The target is a TLDc domain-containing protein from Enterobacterales.

Target sequence: MQLLSLRTIDGDTLYLKFRNVITEAFLDTPTKSYDFFGDVVLSQCINGSLIFALEYGSPYIKGCLVTGWENGFKGKNSPEGFCFAERNIPEAVWFGKNNILIIIRNQMDVGTWKGKYIIYDNAKKSGERAYSSDNLPSKDGYMIFALNK

Starting antibody Fv, numbered sequentially along each chain: VH: DVQLQESGPSLVKPSQTLSLTCSVTGDSITLDVWSWIRKFPGNRLEYMGYVLSRENTYYNPSLKSRISITRDTSKNQYYLDLNSVTTEDTATYYCANLHKGYWGQGTLVTVSA VL: DIVLTQSPATLSVTPGNSVSLSCRASQSVRRFLHWYQQKSHESPRLLIKYANTRDSGIPSRFRGRGRGTRFRLSINSVETEDFGMYFCQQLRQDPFTFGGGTKLEIK

Folding the sequences together gives this model.
């Protein structure tokens, strides 16, 4: 899996390339890639997955963790994963048996979230994908990858 | 096509709470920044605040604890509550996604006894 | 807060002539600056996003330039439909702020 960053005359936009297939980078919206116009601030392969993030100015950095492709569903290639939108670049990804966590330090001097960390959890299926916490979860059962700049 | 539409009362009495709804069609409100802005008589624009993801919000310090911005993802709507209004809160209120440049049509709210 | 100072406050122009509007930021906003047009009784219309990129459907006579603290909006060969208010808006830092505006009016 590879992130393809295309610089155009009108600015930067992001696509995903898997073999010879190119598709929109952001997994969670029906809008076109031209609506996600900003600077790439994170692009890293970890544990067979790709994490990327785009800065749109303050406040937010929007990105996705791409974990694979959905195969054989009527021959359609669709990226799999989940997305986040926060003030800070993620610090780590934790790969567990039943879930994946994206760890983001909360910028506590702005916004209304109270905990030291904002934690995205892909096992949260409806309505809720993230929570704030003062403490990280137990490391037991997780393979932990720190993200570097 | 993305469309934003403000709805709510056009007249509010002093000391009451001003409550507005923004209905968004053509895009999801999740994992994106959705704002409230107001324009005073005399054309001065004031940024009021936003909701980011779920309940992650920002409020302009000029409004302090009077403001609350919430959302309902099942209805694809987000809301403004402004408490303890005075005649100085008379303005045209806009919902917007400033990063993408989407604006509602605006709704004039008059605060008058 | 980042202060955006627009000049001039009013710009009178004969249709067919070209104009340039200024927006200065009190600190760097990099390229995170939008230009809007707002006519009477209408919502703001995005013209230029991220300092220099025209929004879809915006005529080529509109051109944005600048980065950091100094930005300009140029309108080449002003048309009668171009009269109205123009303002800049930064999205580099909370709270997002707006310039005071430039009124473009017929001379």
């Amino acid at each position: 899996m590879q992130l393809l960053s295309l610089r155009t005359i009108d600015g930067d936009t992001l696509y995903l390339k898997f073999r010879n297939v190119i598709t929109e980078a952001f997994l969670d919206t029906p809008t076109k890639s031209y609506d996600f116009f900003g600077d790439v601030v994170l692009s890293q392969c970890i544990n067979g997955s790709l994490i990327f993030a785009l800065e749109y100015g303050s406040p937010y950095i929007k990105g996705c963790l791409v974990t694979g492709w959905e195969n054989g569903f009527k021959g359609k290639n669709s990226p799999e994963g989940f997305c986040f939108a926060e003030r800070n670049i993620p610090e780590a990804v934790w790969f567990g048996k039943n879930n994946i966590l994206i760890i983001i330090r909360n910028q506590m001097d702005v916004g209304t979230w109270k905990g030291k960390y904002i934690i995205y959890d892909n096992a949260k299926k409806s309505g809720e994908r993230a929570y704030s916490s003062d403490n990280l979860p137990s490391k037991d059962g997780y393979m932990i990858f720190a993200l570097n700049k | 096509d993305v469309q934003l539409q403000e709805s709510g009362p056009s007249l509010v009495k002093p000391s009451q709470t001003l409550s507005l709804t923004c209905s968004v069609t053509g895009d999801s409100i999740t994992l994106d920044v959705w704002s409230w802005i107001r324009k005073f008589p005399g054309n001065r624009l004031e940024y009021m605040g936003y909701v980011l993801s779920r309940e992650n919000t920002y409020y302009n310090p000029s409004l302090k604890s009077r403001i609350s911005i919430t959302r309902d993802t099942s209805k694809n709507q987000y809301y403004l509550d402004l408490n303890s209004v005075t005649t100085e809160d008379t303005a045209t209120y806009y919902c917007a996604n400033l990063h993408k440049g989407y604006w509602g049509q605006g709704t004039l709210v008059t605060v008058s006894a | 807060d980042i202060v955006l100072t627009q000049s001039p406050a009013t710009l009178s122009v004969t249709p067919g002539n070209s104009v340039s509007l200024s927006c200065r930021a009190s600190q760097s906003v990099r390229r995170f600056l939008h230009w809007y047009q707002q006519k009477s009784h209408e919502s703001p219309r995005l013209l230029i996003k991220y300092a220099n990129t025209r929004d879809s459907g915006i005529p080529s006579r509109f051109r944005g330039r600048g980065r950091g603290t100094r930005f300009r909006l140029s309108i080449n060969s002003v048309e009668t439909e171009d009269f109205g208010m123009y303002f800049c808006q930064q999205l580099r830092q909370d709270p997002f702020t707006f310039g005071g505006g430039t009124k473009l009016e017929i001379k």

All structures and outcomes here come from computational prediction, and real binding may differ.

The first round made heavy D27V/L31I/N56M/H99S. Heavy D27 had grazed target P30, L31 had packed against target D28 and C83–A85, N56 had hydrogen-bonded to target E86, and H99 had engaged target Y56, S58 and Y60. The variant scored far below the starting design, which stayed the reference. It had no reliable pose, so no single edit could be blamed.

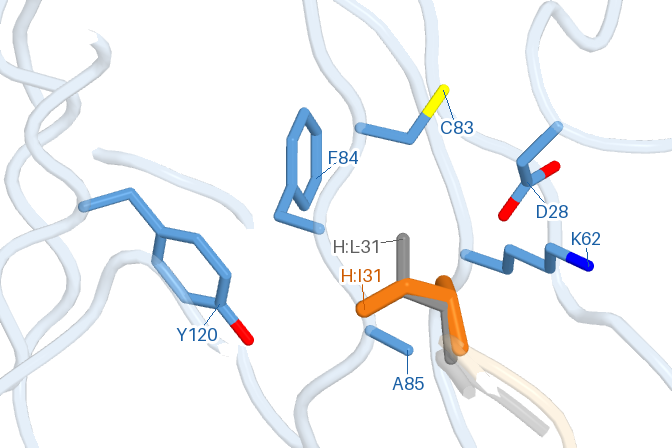
Heavy L31I near target D28 and C83–A85, with the old side chain gray, the new one orange and target residues blue. Throughout, dashed lines are the polar contacts of just the one model drawn; the description keeps to bonds found in a majority of the models.

Heavy R54G removed an arginine that had only brushed target E128. The variant scored level with the reference and was not kept. Glycine lay loosely near target K114, I118 and S132 while neighboring contacts shuffled, suggesting that the arginine had contributed little.

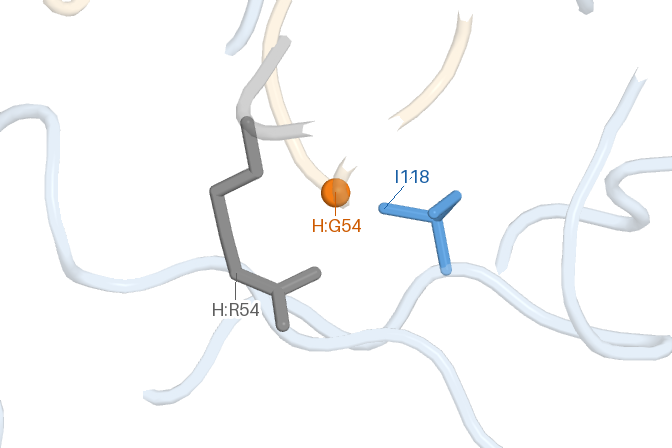
Heavy R54G near target I118, with the old binder laid onto the new pose.

In heavy D32Q/S53H, the aspartate had hydrogen-bonded to target Y60 and the serine had scarcely reached target E86 and W113. This was a better predicted binder and became the reference. Heavy Q32 made only faint contact, but H53 hydrogen-bonded to target E86, and heavy T30 and L31 gained contacts with target E128. Histidine's longer reach toward an acidic patch may have helped, though neither edit was tested alone.

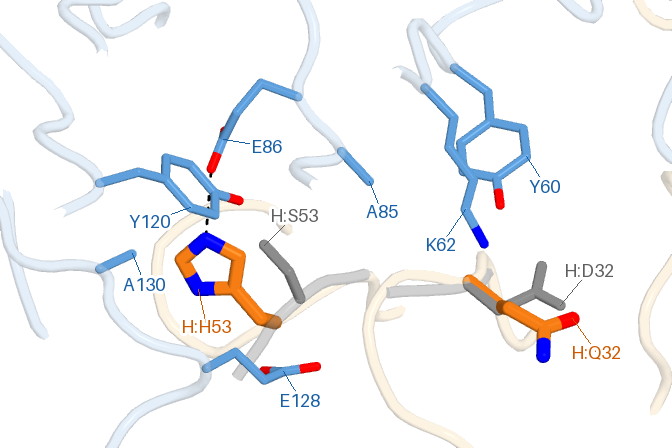
Heavy D32Q/S53H among target Y60, K62, E86 and E128.

Light R92D reversed the charge of a residue that, in the new reference, only skimmed target E55 and S58. It scored above the reference and was carried forward. The contacts did not explain why: the aspartate sat near the like charge of target E55, and light R30 lost its salt bridge to target D39.

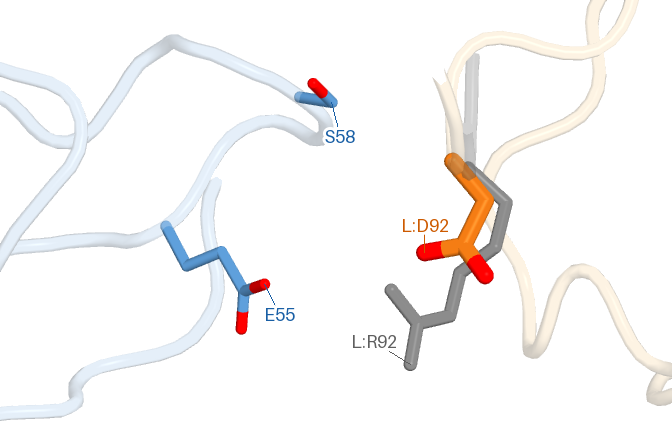
Light R92D beside target E55 and S58.

Heavy L31P replaced a leucine that packed against target C83, F84, A85 and E128, its backbone hydrogen-bonding to target Y60 and E128. The result was a far poorer predicted binder. Proline made only a backbone hydrogen bond to target K62, and heavy V33 and Y50 lost their packing on target P59. Its short ring probably could not fill the leucine's space, and it also lacks a backbone NH.

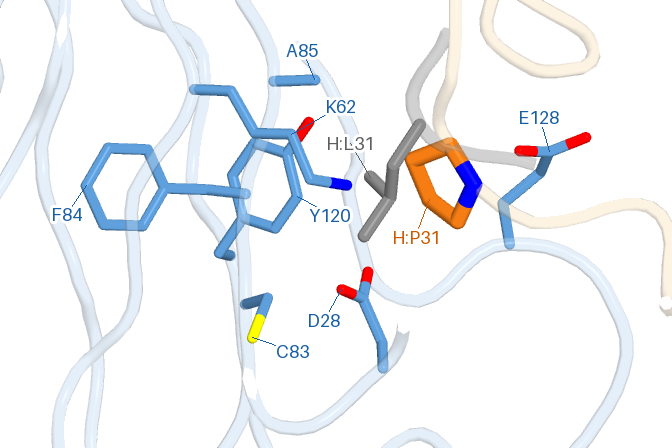
Heavy L31P with target K62, C83–A85 and E128.

Light R31K exchanged an arginine that formed a salt bridge with target D39 and a hydrogen bond to the target F37 backbone. The prediction hardly moved, and the reference stood. Lysine made both contacts, so either positive side chain seemed to serve.

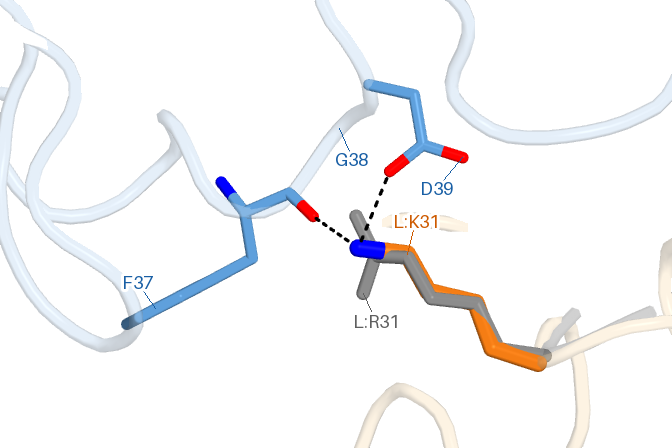
Light R31K beside target F37 and D39.

Heavy T30Q lengthened a residue resting against target E128. It scored on a par with the reference and was set aside. Glutamine rested on the same residue, its extra length apparently adding nothing.

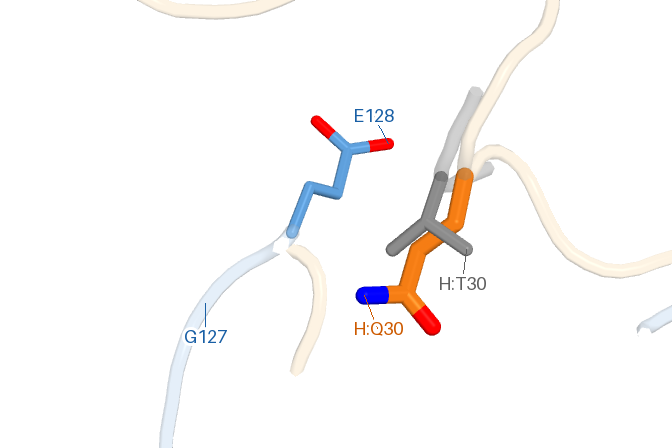
Heavy T30Q next to target G127 and E128.

The next round combined heavy Y50V/H99V with light K49V/D94H. Heavy Y50 had contacted target P59 and R87, and heavy H99 target Y56, S58 and Y60. Light K49 had lain against target F37, while light D94 had bonded to target S58 and R87. The combination fell far below the reference, with no dependable pose. Losing two rings and a salt bridge together may have been too much.

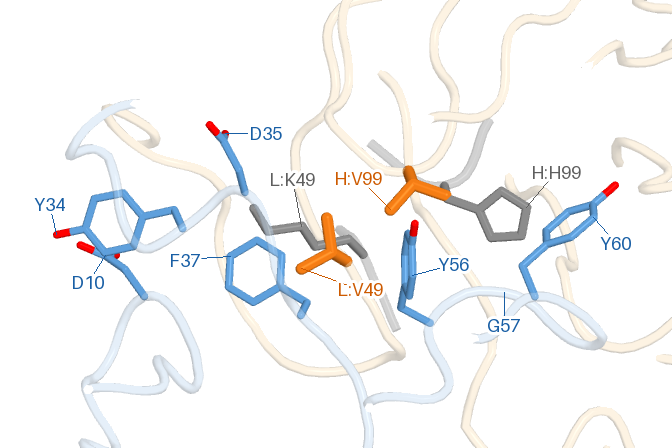
Heavy H99V and light K49V near target F37, Y56 and Y60.

Heavy L31A shortened the leucine lying against target C83–A85 and E128. This variant was a much poorer predicted binder. Alanine kept the backbone hydrogen bond to target Y60 but none of the packing, and light Y50 lost hold of target Y56. Since alanine retains its backbone NH, this result and the proline's together pointed to the leucine's nonpolar bulk as what mattered.

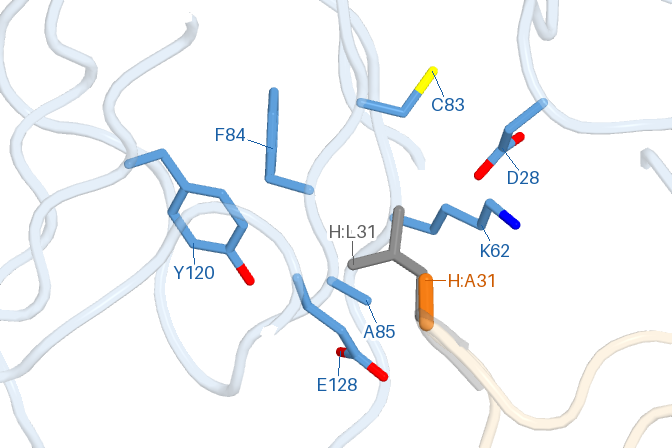
Heavy L31A facing target C83–A85 and E128.

Heavy H53N was paired with light F96Y. The histidine had hydrogen-bonded to target E86, and the phenylalanine had packed against target S58. The pair scored about the same as the reference and was not adopted. Asparagine preserved the E86 bond, suggesting that another hydrogen-bond donor could do this job. The tyrosine found no consistent contact, and heavy H99 and light D94 lost their bonds to target S58.

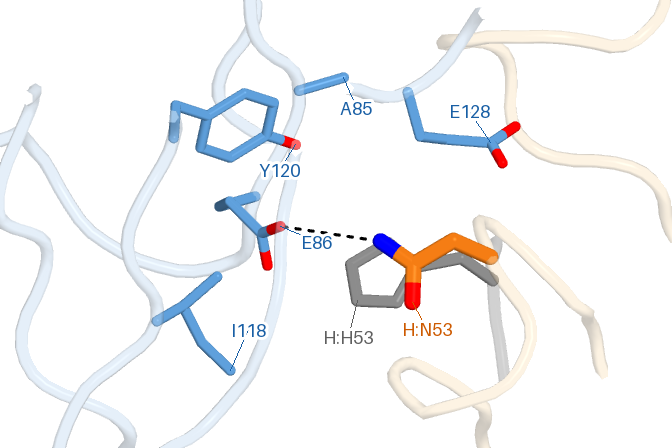
Heavy H53N near target A85, E86, Y120 and E128.

Heavy T57S/H99S came with light R31I/K49H. Heavy T57 had hydrogen-bonded to target T112, and heavy H99 had nestled against target Y56 and Y60. Light R31 had paired with target D39, and light K49 had touched target F37. The variant scored far below the reference and could not be placed with confidence. Every variant replacing heavy H99 had fared this way, hinting that its ring mattered, although other edits always came along.

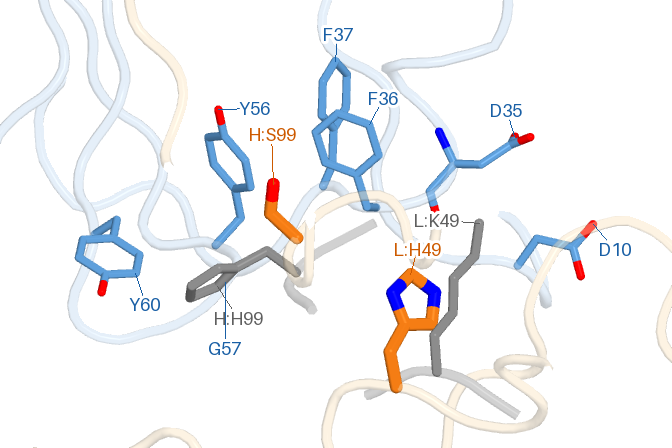
Heavy H99S and light K49H near target F37, Y56 and Y60.

Light F32Q/T53L/D92N/Q93L changed a phenylalanine covering target E55–G57, a threonine against target F37, an aspartate near target E55 and a glutamine grazing target S58. It was a poorer predicted binder than the reference. Light Q32 only skimmed target Y56 and G57, L53 packed on target G11, and N92 and L93 hardly reached target S58. Losing the aromatic cover was a plausible cause, but it was not isolated.

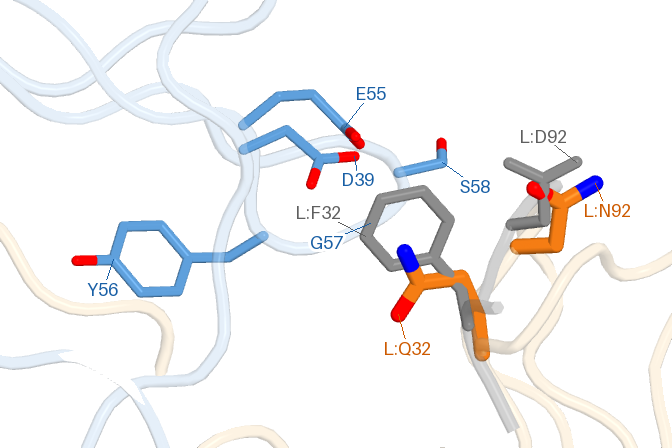
Light F32Q/D92N along target E55–S58.

Another round joined heavy E55F/N56R to light D94E/F96Y. Heavy E55 had hydrogen-bonded to target S132, and heavy N56 had contacted target E86 and W113. Light D94 had bonded to target S58 and R87, and light F96 had leaned on target S58. Scoring above the reference, this design took its place.

Heavy F55 spread over target I118, Y131 and S132, a partly nonpolar surface that should suit a ring. Heavy R56 hydrogen-bonded to target N106 and packed against target R87 despite their like charges. Light E94 and Y96 both hydrogen-bonded to target S58, the tyrosine through the target's backbone. The same tyrosine had made no lasting contact earlier, so its role seemed to depend on its neighbors, and the credit belonged to the set.

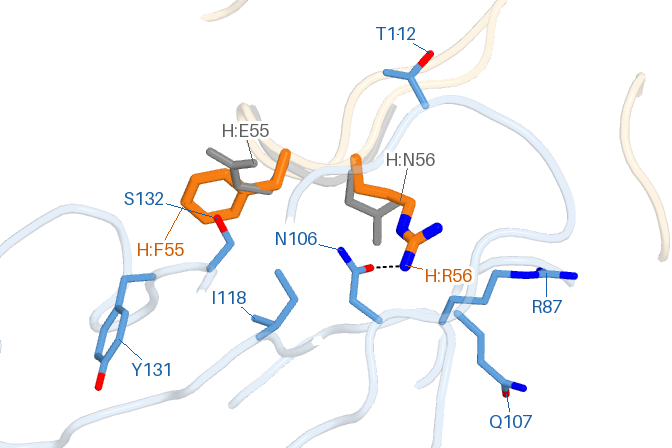
Heavy E55F/N56R among target R87, N106, I118, Y131 and S132.

Heavy Y50Q/F55Q/Y102G was tried with light D92V. Heavy Y50 had packed on target P59 and heavy F55 on the target I118 patch, while heavy Y102 and light D92 had merely brushed target K32 and S58, respectively. A far poorer predicted binder resulted, with no trustworthy pose. Trading two well-packed rings for polar glutamines may have been responsible.

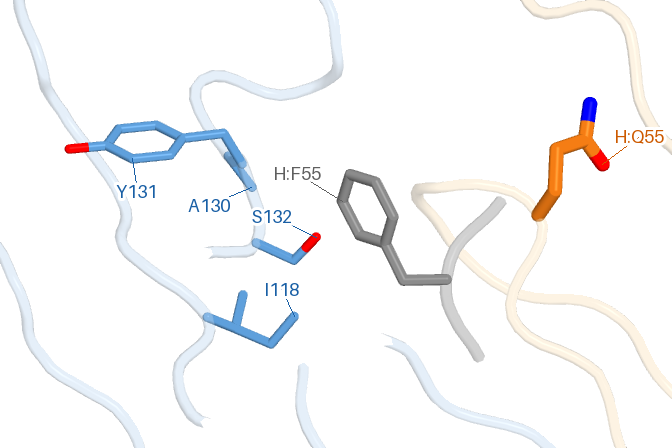
Heavy F55Q near target I118, Y131 and S132, with the variant laid onto the earlier design's pose.

Light Y96W enlarged the tyrosine that packed against target S58 and bonded to its backbone. It scored below the reference. Tryptophan kept the bond but lost the packing, and heavy V33 and Y50 came off target P59. Despite gains elsewhere, the larger ring probably fitted this loop less well.

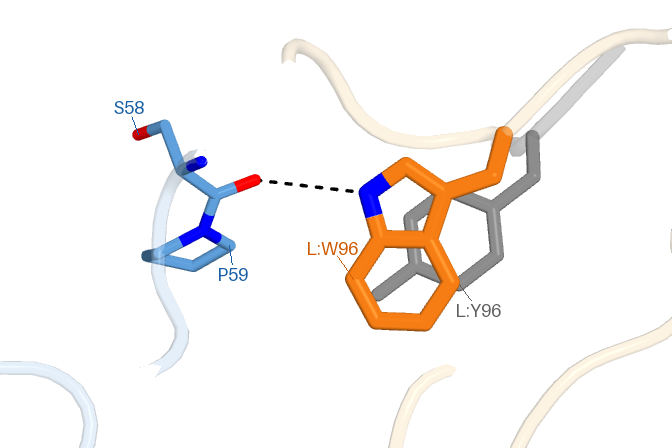
Light Y96W beside target S58 and P59.

Heavy T30N/L52T/Y58F accompanied light R54E. The three heavy residues had packed on target E128, A85 and G111, respectively, and light R54 had formed a salt bridge with target D10. The variant landed far below the reference. Heavy N30 barely reached target E128, T52 shifted to target Y60 and F58 to target V110, while light E54 made no stable contact. The lost charge pair and loosened packing around target E128 could both have contributed.

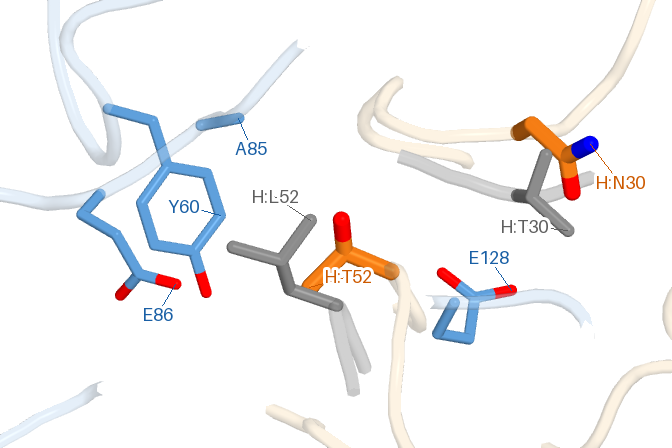
Heavy T30N/L52T near target Y60, A85, E86 and E128.

Heavy Y50R replaced the ring lying against target P59. It was a far poorer predicted binder than the reference. Arginine gained a hydrogen bond to target Y60 and a salt bridge to target D109, but sat near the positive target R87. Packing on target P59 was lost, as was heavy F55's contact with target I118. The new polar bonds apparently could not make up for repulsion and lost packing.

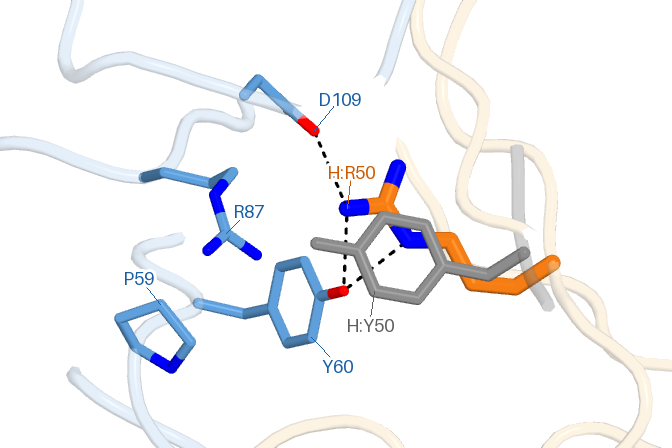
Heavy Y50R among target P59, Y60, R87 and D109.

The best design carried heavy D32Q/S53H/E55F/N56R and light R92D/D94E/F96Y. It scored far above the starting design, with a confidently predicted interface.

Final sequence: VH: DVQLQESGPSLVKPSQTLSLTCSVTGDSITLQVWSWIRKFPGNRLEYMGYVLHRFRTYYNPSLKSRISITRDTSKNQYYLDLNSVTTEDTATYYCANLHKGYWGQGTLVTVSA VL: DIVLTQSPATLSVTPGNSVSLSCRASQSVRRFLHWYQQKSHESPRLLIKYANTRDSGIPSRFRGRGRGTRFRLSINSVETEDFGMYFCQQLDQEPYTFGGGTKLEIK

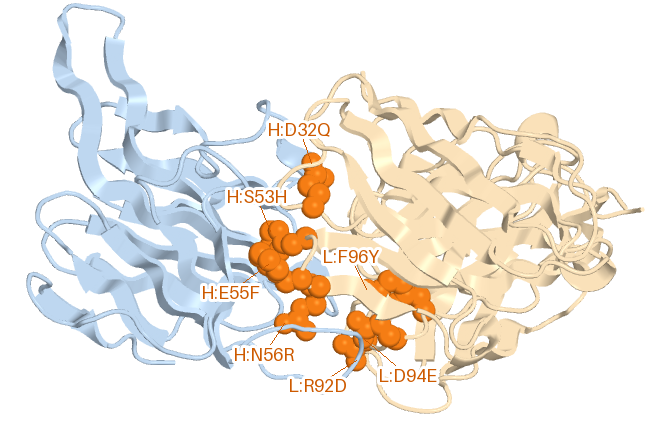
The final complex, with the target pale blue, the binder pale orange and side chains that differ from the start as orange spheres.

The predictions favor a binder that grips target Y56–Y60 with both chains and fills the patch at target C83–A85. The clearest support is for leucine at heavy 31 on that patch, tyrosine at heavy 50 on target P59, and tyrosine over tryptophan at light 96 beside target S58. Combined edits also suggest keeping heavy H99 and light F32 against target Y56, a hydrogen-bond donor at heavy 53 for target E86, and an aromatic ring at heavy 55 for target I118 and Y131. Heavy R56 and light E94 add hydrogen bonds to target N106 and S58.

Positive side chains at light 30, 31 and 54 suit target E55, D39 and D10, although light 92 favors aspartate over arginine for reasons that remain unclear. Heavy 30 and 54 appear more tolerant. The predictions argue against shrinking heavy L31, putting arginine at heavy 50, enlarging light Y96 or removing several packed rings at once.